Student: The target is elongation factor 1-beta from the TACK group.

Target sequence: MAKVLVSMKILPSDVTTDLNLLKKKIEKELPKFASVYKFSEEPIAFGLTALIAHIVIPEEKSGGLDDVEKQLQKIDEISQMETLMVRRV

Starting binder: SFSKIGELLAEAEKLLPSESARRRMRRAAKKIMKKLNEGISEEEFLSELEEVVEELLPEVDTEKSKREFLLLLALMHEEFRRVMKKRNQ

Predicted structure:
Amino acid sequence: MAKVLVSMKILPSDVTTDLNLLKKKIEKELPKFASVYKFSEEPIAFGLTALIAHIVIPEEKSGGLDDVEKQLQKIDEISQMETLMVRRV
Amino acid sequence: SFSKIGELLAEAEKLLPSESARRRMRRAAKKIMKKLNEGISEEEFLSELEEVVEELLPEVDTEKSKREFLLLLALMHEEFRRVMKKRNQ
């Protein structure tokens, strides 16, 4: 079954945000059809670290990325999200 | 365009409790926006932001607001990277 891999840059809402807890909140808040394949961390200036979430979504799920974005927007610890890449796998 | 950085500088100004500090912030913001429009390197931009931190972060009166001030500057750096990335495409 074909899948879509989405790489998303997620900026915390506070420079002291516990990134491990944020990862767990992201995994918990994702729609059931989506899962995190991998997280990466990217340092930004002034003590902020961006989290790169690599999320797998079934290709047949119409509007799956929009649903993911909508659910993750509920997380108060996120200040900004940017989709970096969408590719079929 | 660097208009989002201008907005973030204005938000950072609101965290300064004294009119003297806010005036200094507005002066720094004008200098930064002028240099951005003239074309500066990422290193030069970070140097300007580091100068703002050195001069104005001590003027912020709570630890929560200091974290917010730093977050806003980190977001300016990320926006600079985003704008410059699009210009290289």

The structures and binding effects here are model predictions, so experiments might show something different.

In which direction does L73W+A74W push predicted binding? The binder's Leu73 rests on target Phe46, and its Ala74 on target Leu48.

Tutor: Sharply downward, by prediction, so the parent sequence stays. The variant has no reliable placement on the target. Two tryptophans probably overcrowd this hydrophobic patch, though neither can be blamed individually.

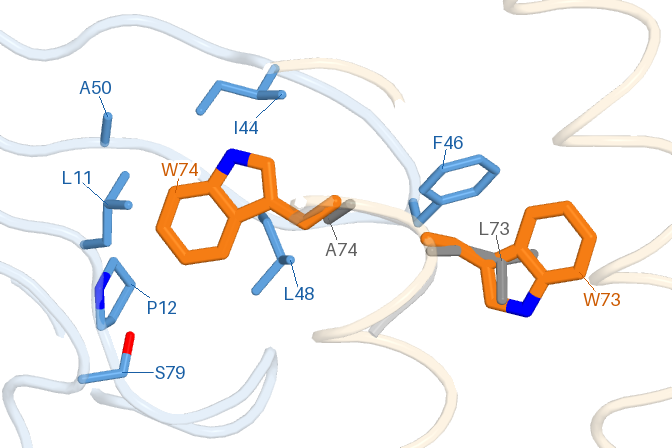
L73W+A74W is shown near target Ile44, Phe46 and Leu48, with old side chains gray, new ones orange and target residues blue. Each close-up shows one of several predicted models, with close polar atoms joined by dashes; some don't hold up in repeat predictions, and the text doesn't count them.

Student: Does R67E improve modelled affinity? The binder's Arg67 forms a salt bridge with target Asp14 and lies against Val15 and Thr16 in the same loop.

Tutor: No, predicted affinity drops, and Arg67 stays. The bound arrangement is uncertain, but a glutamate would plausibly be repelled by target Asp14, which attracts the arginine.

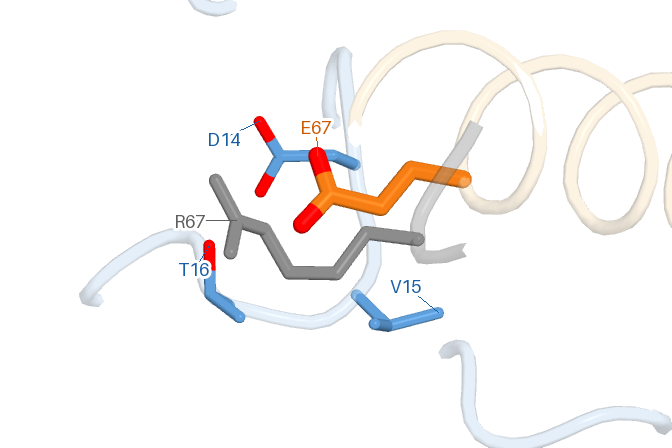
R67E is shown with target Asp14, Val15 and Thr16.

Student: I'm deciding whether to order K85R. The binder's Lys85 has no lasting contact with the target. Is this variant predicted to bind better or worse than the parent sequence?

Tutor: Better, as modelled, and it becomes the parent sequence. Arg85 forms a salt bridge with target Glu82, despite the positive target Lys9 nearby, and binder His77 gains a hydrogen bond to the backbone of target Ala45. The charge is unchanged, so arginine's reach and broad guanidinium group probably make the difference.

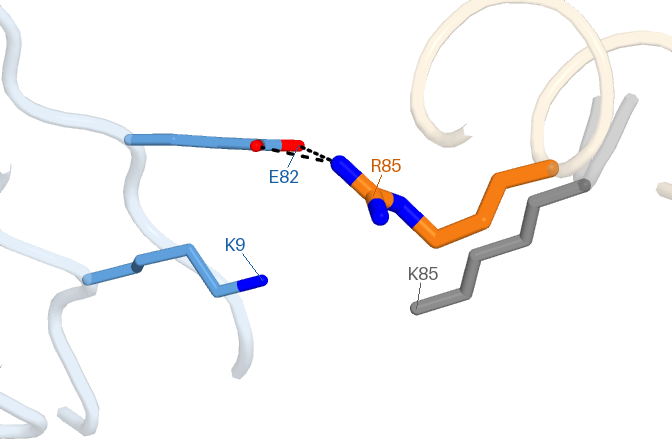
K85R is shown with target Lys9 and Glu82.

Student: Which way does R67M move computed binding? Arg67 still pairs with target Asp14 and touches Val15 and Thr16.

Tutor: Far downward, as modelled, so it is set aside. No dependable complex emerges. Methionine is long and flexible but uncharged, which suggests that length alone cannot replace arginine beside this polar loop.

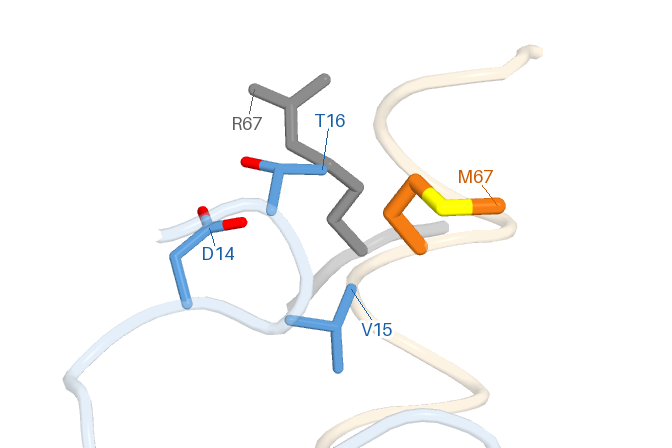
R67M is shown beside target Asp14, Val15 and Thr16.

Student: Can you tell me whether L71Y is expected to improve affinity? The binder's Leu71 sits against target Ser13 and Leu48.

Tutor: Yes, computed affinity improves, and L71Y is carried forward. Tyr71 keeps those contacts, reaches target Asp14 and Val15, and hydrogen bonds to target Ser79 and the Pro12 backbone. Its ring seems to preserve the packing while its hydroxyl finds polar partners. The gain comes even though binder Arg67 loses its salt bridge.

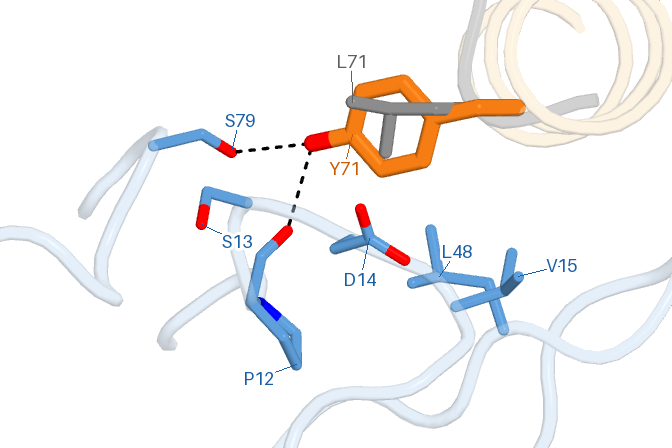
L71Y is shown among target Pro12, Ser13, Asp14, Val15, Leu48 and Ser79.

Student: Before I order H77K+R81Q, is it expected to bind better or worse? His77 touches target Ile44 and Ala45, bonding to the latter's backbone. Arg81 has a salt bridge to target Glu42 and a hydrogen bond to the Pro43 backbone.

Tutor: Better, by prediction, and both join the parent sequence. Lys77 touches the same two residues, with its hydrogen bond now going to the backbone of target Ile44. Gln81 only grazes target Lys9, Glu42 and Ile44, while binder Ala74 gains contact with target Ala45. The helix may settle more comfortably against this strand, but the credit cannot be divided between the substitutions.

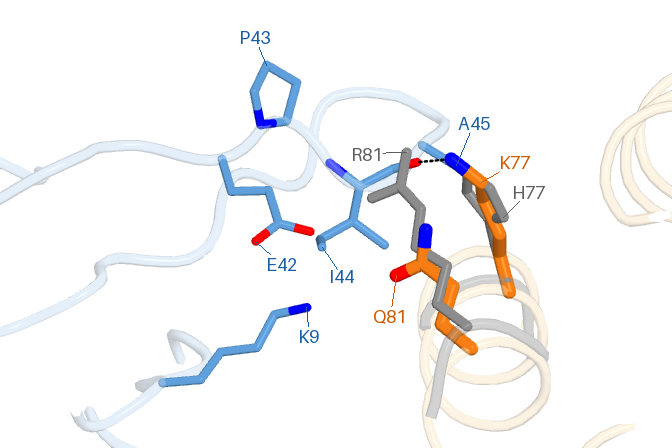
H77K+R81Q is shown with target Lys9, Glu42, Pro43, Ile44 and Ala45.

Student: In which direction does E78Y push modelled binding? Glu78 lies against target Lys9, Leu11 and Ile44. It forms a salt bridge with Lys9 but is also near the target's negative Glu42 and Glu82.

Tutor: Nowhere much. Predicted binding is about the same, and the parent sequence keeps Glu78. Tyr78 rests on target Lys9 and Leu11 and hydrogen bonds to target Glu82. That bond and the relief from repulsion may roughly offset the lost salt bridge.

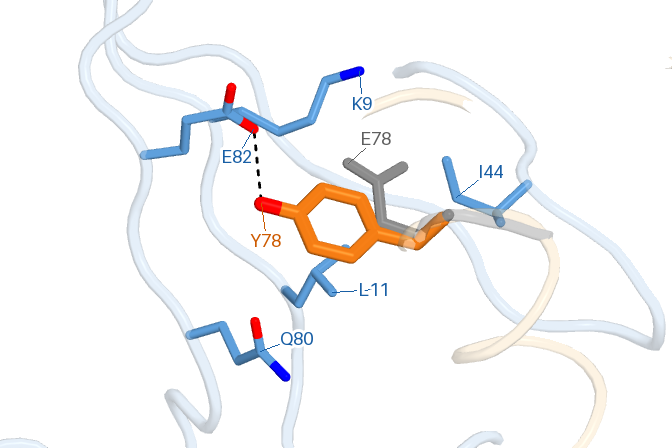
E78Y is shown with target Lys9, Leu11, Ile44, Gln80 and Glu82.

Student: Does R67F+L70Y+E78Y raise predicted affinity? Arg67 now touches target Val15, Leu70 meets target Phe46, and Glu78 contacts target Lys9, Leu11 and Ile44.

Tutor: No, modelled affinity falls steeply, and none is kept. Phe67 touches target Val15 and Thr16, Tyr70 stays on target Phe46, and Tyr78 makes the contacts it makes alone. Since E78Y by itself is about neutral, suspicion falls on the rings at 67 and 70, singly or together, although the contacts show no clear cause.

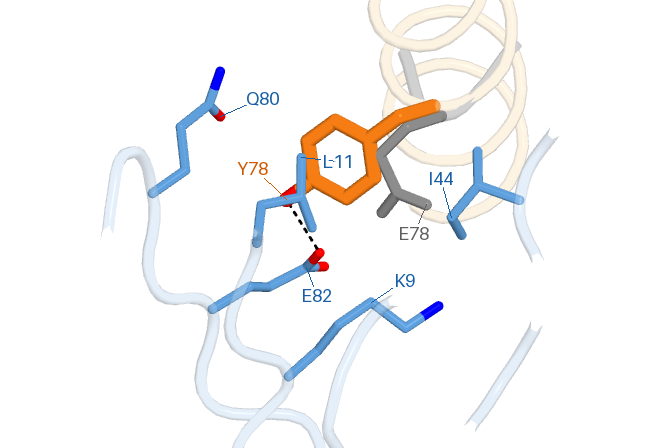
The E78Y substitution of this variant is shown with target Lys9, Leu11 and Glu82.

Student: I'm considering V53I+L73F. Val53, on the binder's third helix, and Leu73, on its fourth, both press against target Phe46. Is predicted binding better or worse?

Tutor: Much worse, as computed, so the parent sequence stands. Ile53 and Phe73 both still touch target Phe46. Each adds bulk, so perhaps the pocket around that ring has little room to spare.

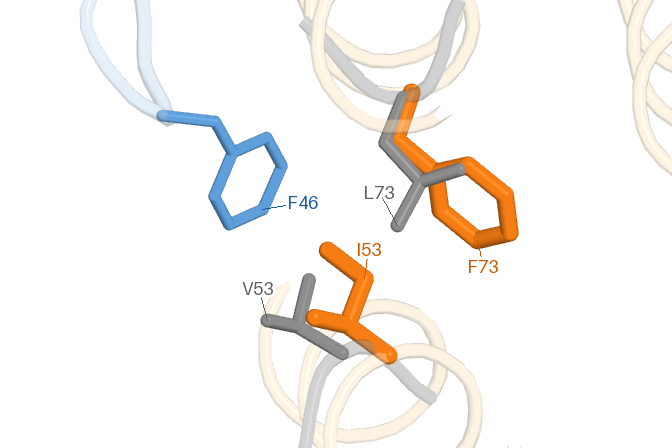
V53I+L73F is shown around target Phe46.

Student: Where does R85Y send computed binding? Arg85 pairs with target Glu82, lies on target Leu84 and sits near target Lys9.

Tutor: Far downward, in the prediction, and Arg85 stays. Tyr85 makes no persistent target contact, and binder Glu78 loses touch with target Leu11. Binder Arg67 regains its salt bridge to target Asp14, but that apparently cannot make up for losing the charge pair at 85.

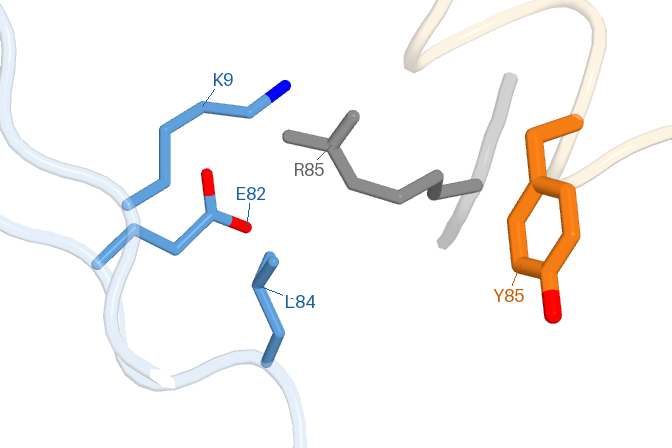
R85Y is shown with target Lys9, Glu82 and Leu84.

Student: Is modelled affinity improved by Y71T? Tyr71 touches target Ser13, Asp14, Val15 and Leu48, with hydrogen bonds to Ser79 and the Pro12 backbone.

Tutor: No, expected affinity drops, so the substitution is not kept. Thr71 touches target Asp14 and bonds to the Val15 backbone, and binder Arg67 picks up target Thr16. However, the tyrosine's hydrogen bonds are gone, and threonine seems too short to reach target Ser13 and Leu48, as both leucine and tyrosine do.

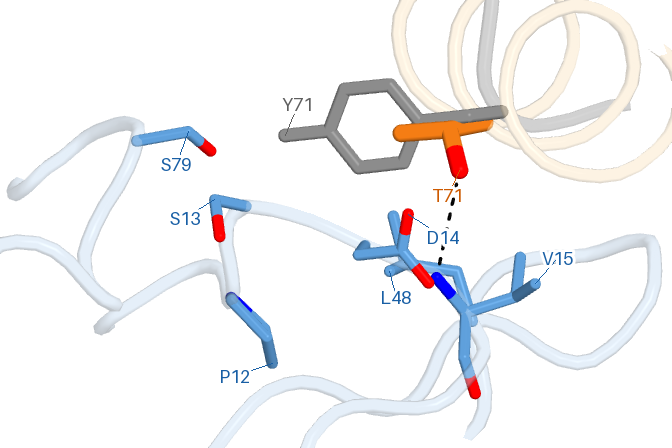
Y71T is shown among target Pro12, Ser13, Asp14, Val15, Leu48 and Ser79.

Student: Suppose I order E50F+L73I+E78D. The binder's Glu50 and Leu73 flank target Phe46, while Glu78 pairs with target Lys9 and touches Leu11 and Ile44. Is it expected to bind better or worse than the parent sequence?

Tutor: Worse, by prediction, and it is set aside. Phe50 and Ile73 still meet target Phe46, and Asp78 keeps the salt bridge and touches Leu11 and Ile44. But binder Leu46 and Leu49 come away from target Phe46, and binder Lys77 from target Ala45. The pocket may be distorted, though no single substitution is isolated as the cause.

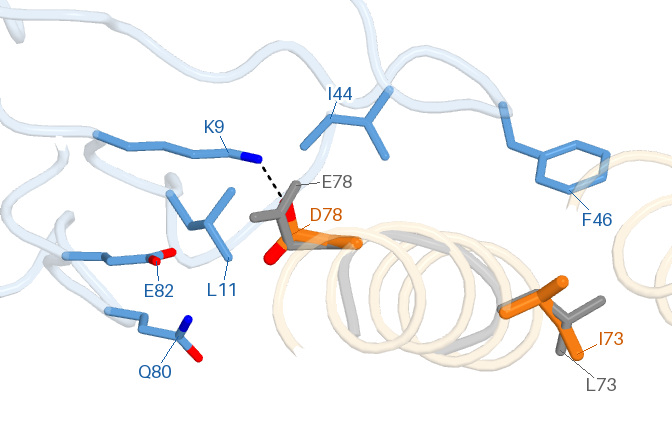
E78D and L73I are shown with target Lys9, Leu11, Ile44 and Phe46.

Student: In which direction does Q81Y push predicted binding? Gln81 only brushes target Lys9, Glu42 and Ile44.

Tutor: Steeply downward, as modelled, so Gln81 remains. Tyr81 just grazes target Lys9. Binder Arg82 gains a hydrogen bond to target Gln80, while binder Glu78 loses target Leu11. A rigid ring may shift the helix, but these modest changes hardly explain so large a drop.

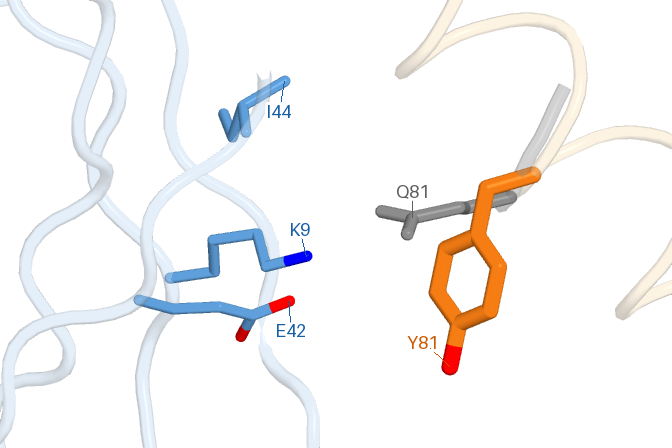
Q81Y is shown with target Lys9, Glu42 and Ile44.

Student: Does R85H improve computed affinity? It replaces the arginine that pairs with target Glu82 and lies on Leu84.

Tutor: No, predicted affinity drops greatly, and Arg85 is retained. His85 finds no stable partner, and binder Glu78 again loses target Leu11. Histidine is shorter and mostly neutral. Taken with lysine and tyrosine, it suggests that this position needs both positive charge and arginine's reach.

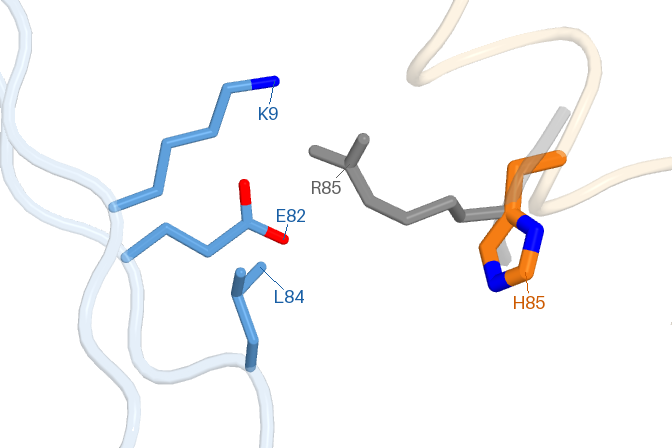
R85H is shown beside target Lys9, Glu82 and Leu84.

Student: I'm weighing L49R+L73I, where both leucines contact target Phe46. Is it predicted to bind better or worse?

Tutor: Far worse, as computed, so the parent sequence is unchanged. The binder cannot be placed with any certainty. A charged arginine in a hydrophobic pocket is a plausible cause, but the branched isoleucine may contribute too.

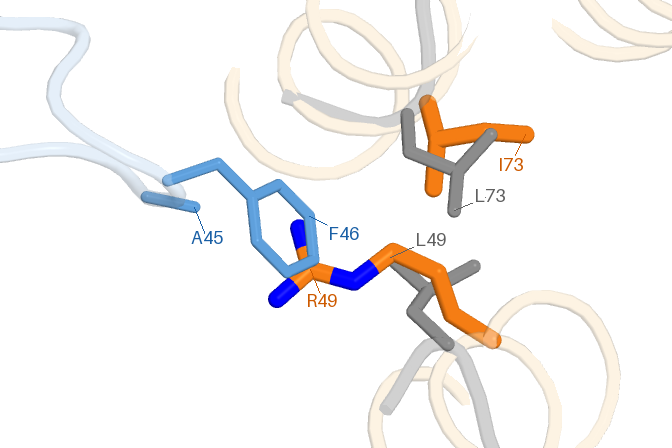
L49R+L73I is shown with target Ala45 and Phe46.

Student: Which way does E19K+Y71L+E78Y move modelled binding? Glu19, on the binder's second helix, has no regular target contact. Tyr71 spans the target from Pro12 to Val15 and reaches Leu48 and Ser79, while Glu78 contacts target Lys9, Leu11 and Ile44.

Tutor: Upward, by prediction, and all three are carried forward. Lys19 has no regular contact either, and Leu71 returns to target Ser13 and Leu48. Tyr78 lies against target Lys9, Leu11, Gln80 and Glu82, hydrogen bonding to the last. Binder Arg67 regains its salt bridge to target Asp14 and its contact with Thr16, while binder Leu46 leaves target Phe46.

In earlier parent sequences, E78Y alone is about neutral and leucine trails tyrosine at 71. The substitutions may therefore depend on one another, or Lys19 may act indirectly through charge. This variant cannot separate those possibilities.

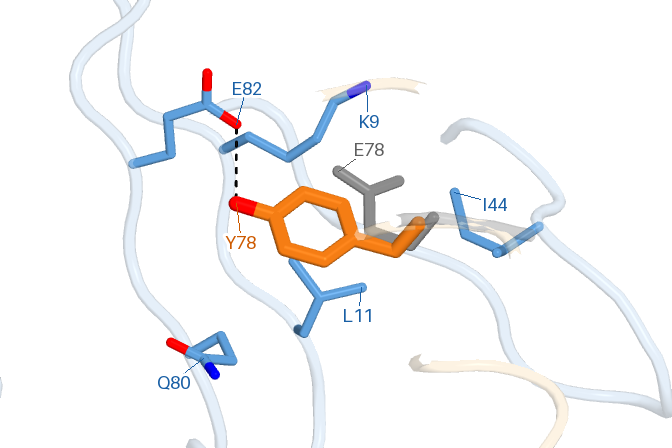
The E78Y substitution of this variant is shown with target Lys9, Leu11, Ile44, Gln80 and Glu82.

Student: Which design is best overall?

Tutor: That variant, which is predicted to bind far better than the start. It differs from the start by E19K+H77K+E78Y+R81Q+K85R, with position 71 back at leucine.

Final binder: SFSKIGELLAEAEKLLPSKSARRRMRRAAKKIMKKLNEGISEEEFLSELEEVVEELLPEVDTEKSKREFLLLLALMKYEFQRVMRKRNQ

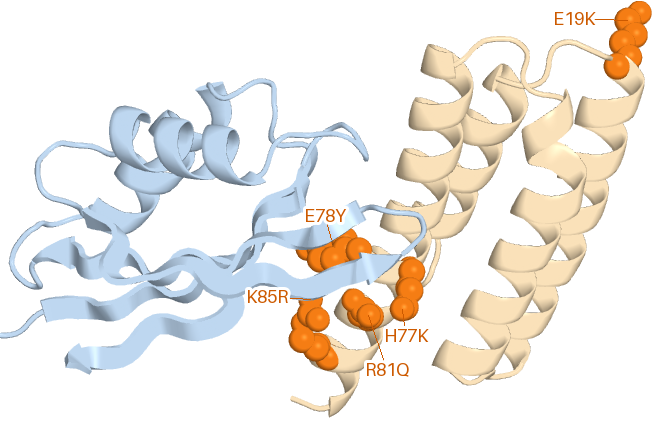
The whole final complex is shown with the target pale blue, the binder pale orange and the side chains that differ from the start as orange spheres.

Student: What does this target want from a binder?

Tutor: The predictions favor a snug, mostly aliphatic pocket for target Phe46, built from binder Leu49, Glu50, Val53, Leu70 and Leu73. Beside it, the small Ala74 meets target Ala45 and Leu48, and Leu75 covers target Leu11. Variants that add bulk or positive charge around the pocket all fare worse, though each carries several substitutions.

Along the rest of the binder's fourth helix, the predictions favor arginine at 67, by the target's Asp14 loop, and at 85, paired with target Glu82. Position 71 suits leucine or tyrosine, either of which reaches target Leu48. Lys77, bonded to the backbone of target Ile44, is favored together with Gln81. Position 78 accepts glutamate or tyrosine over target Lys9 and Leu11, with tyrosine part of a gain only in combination.

They argue against replacing either of those arginines, shortening 71 to threonine or putting tyrosine at 81.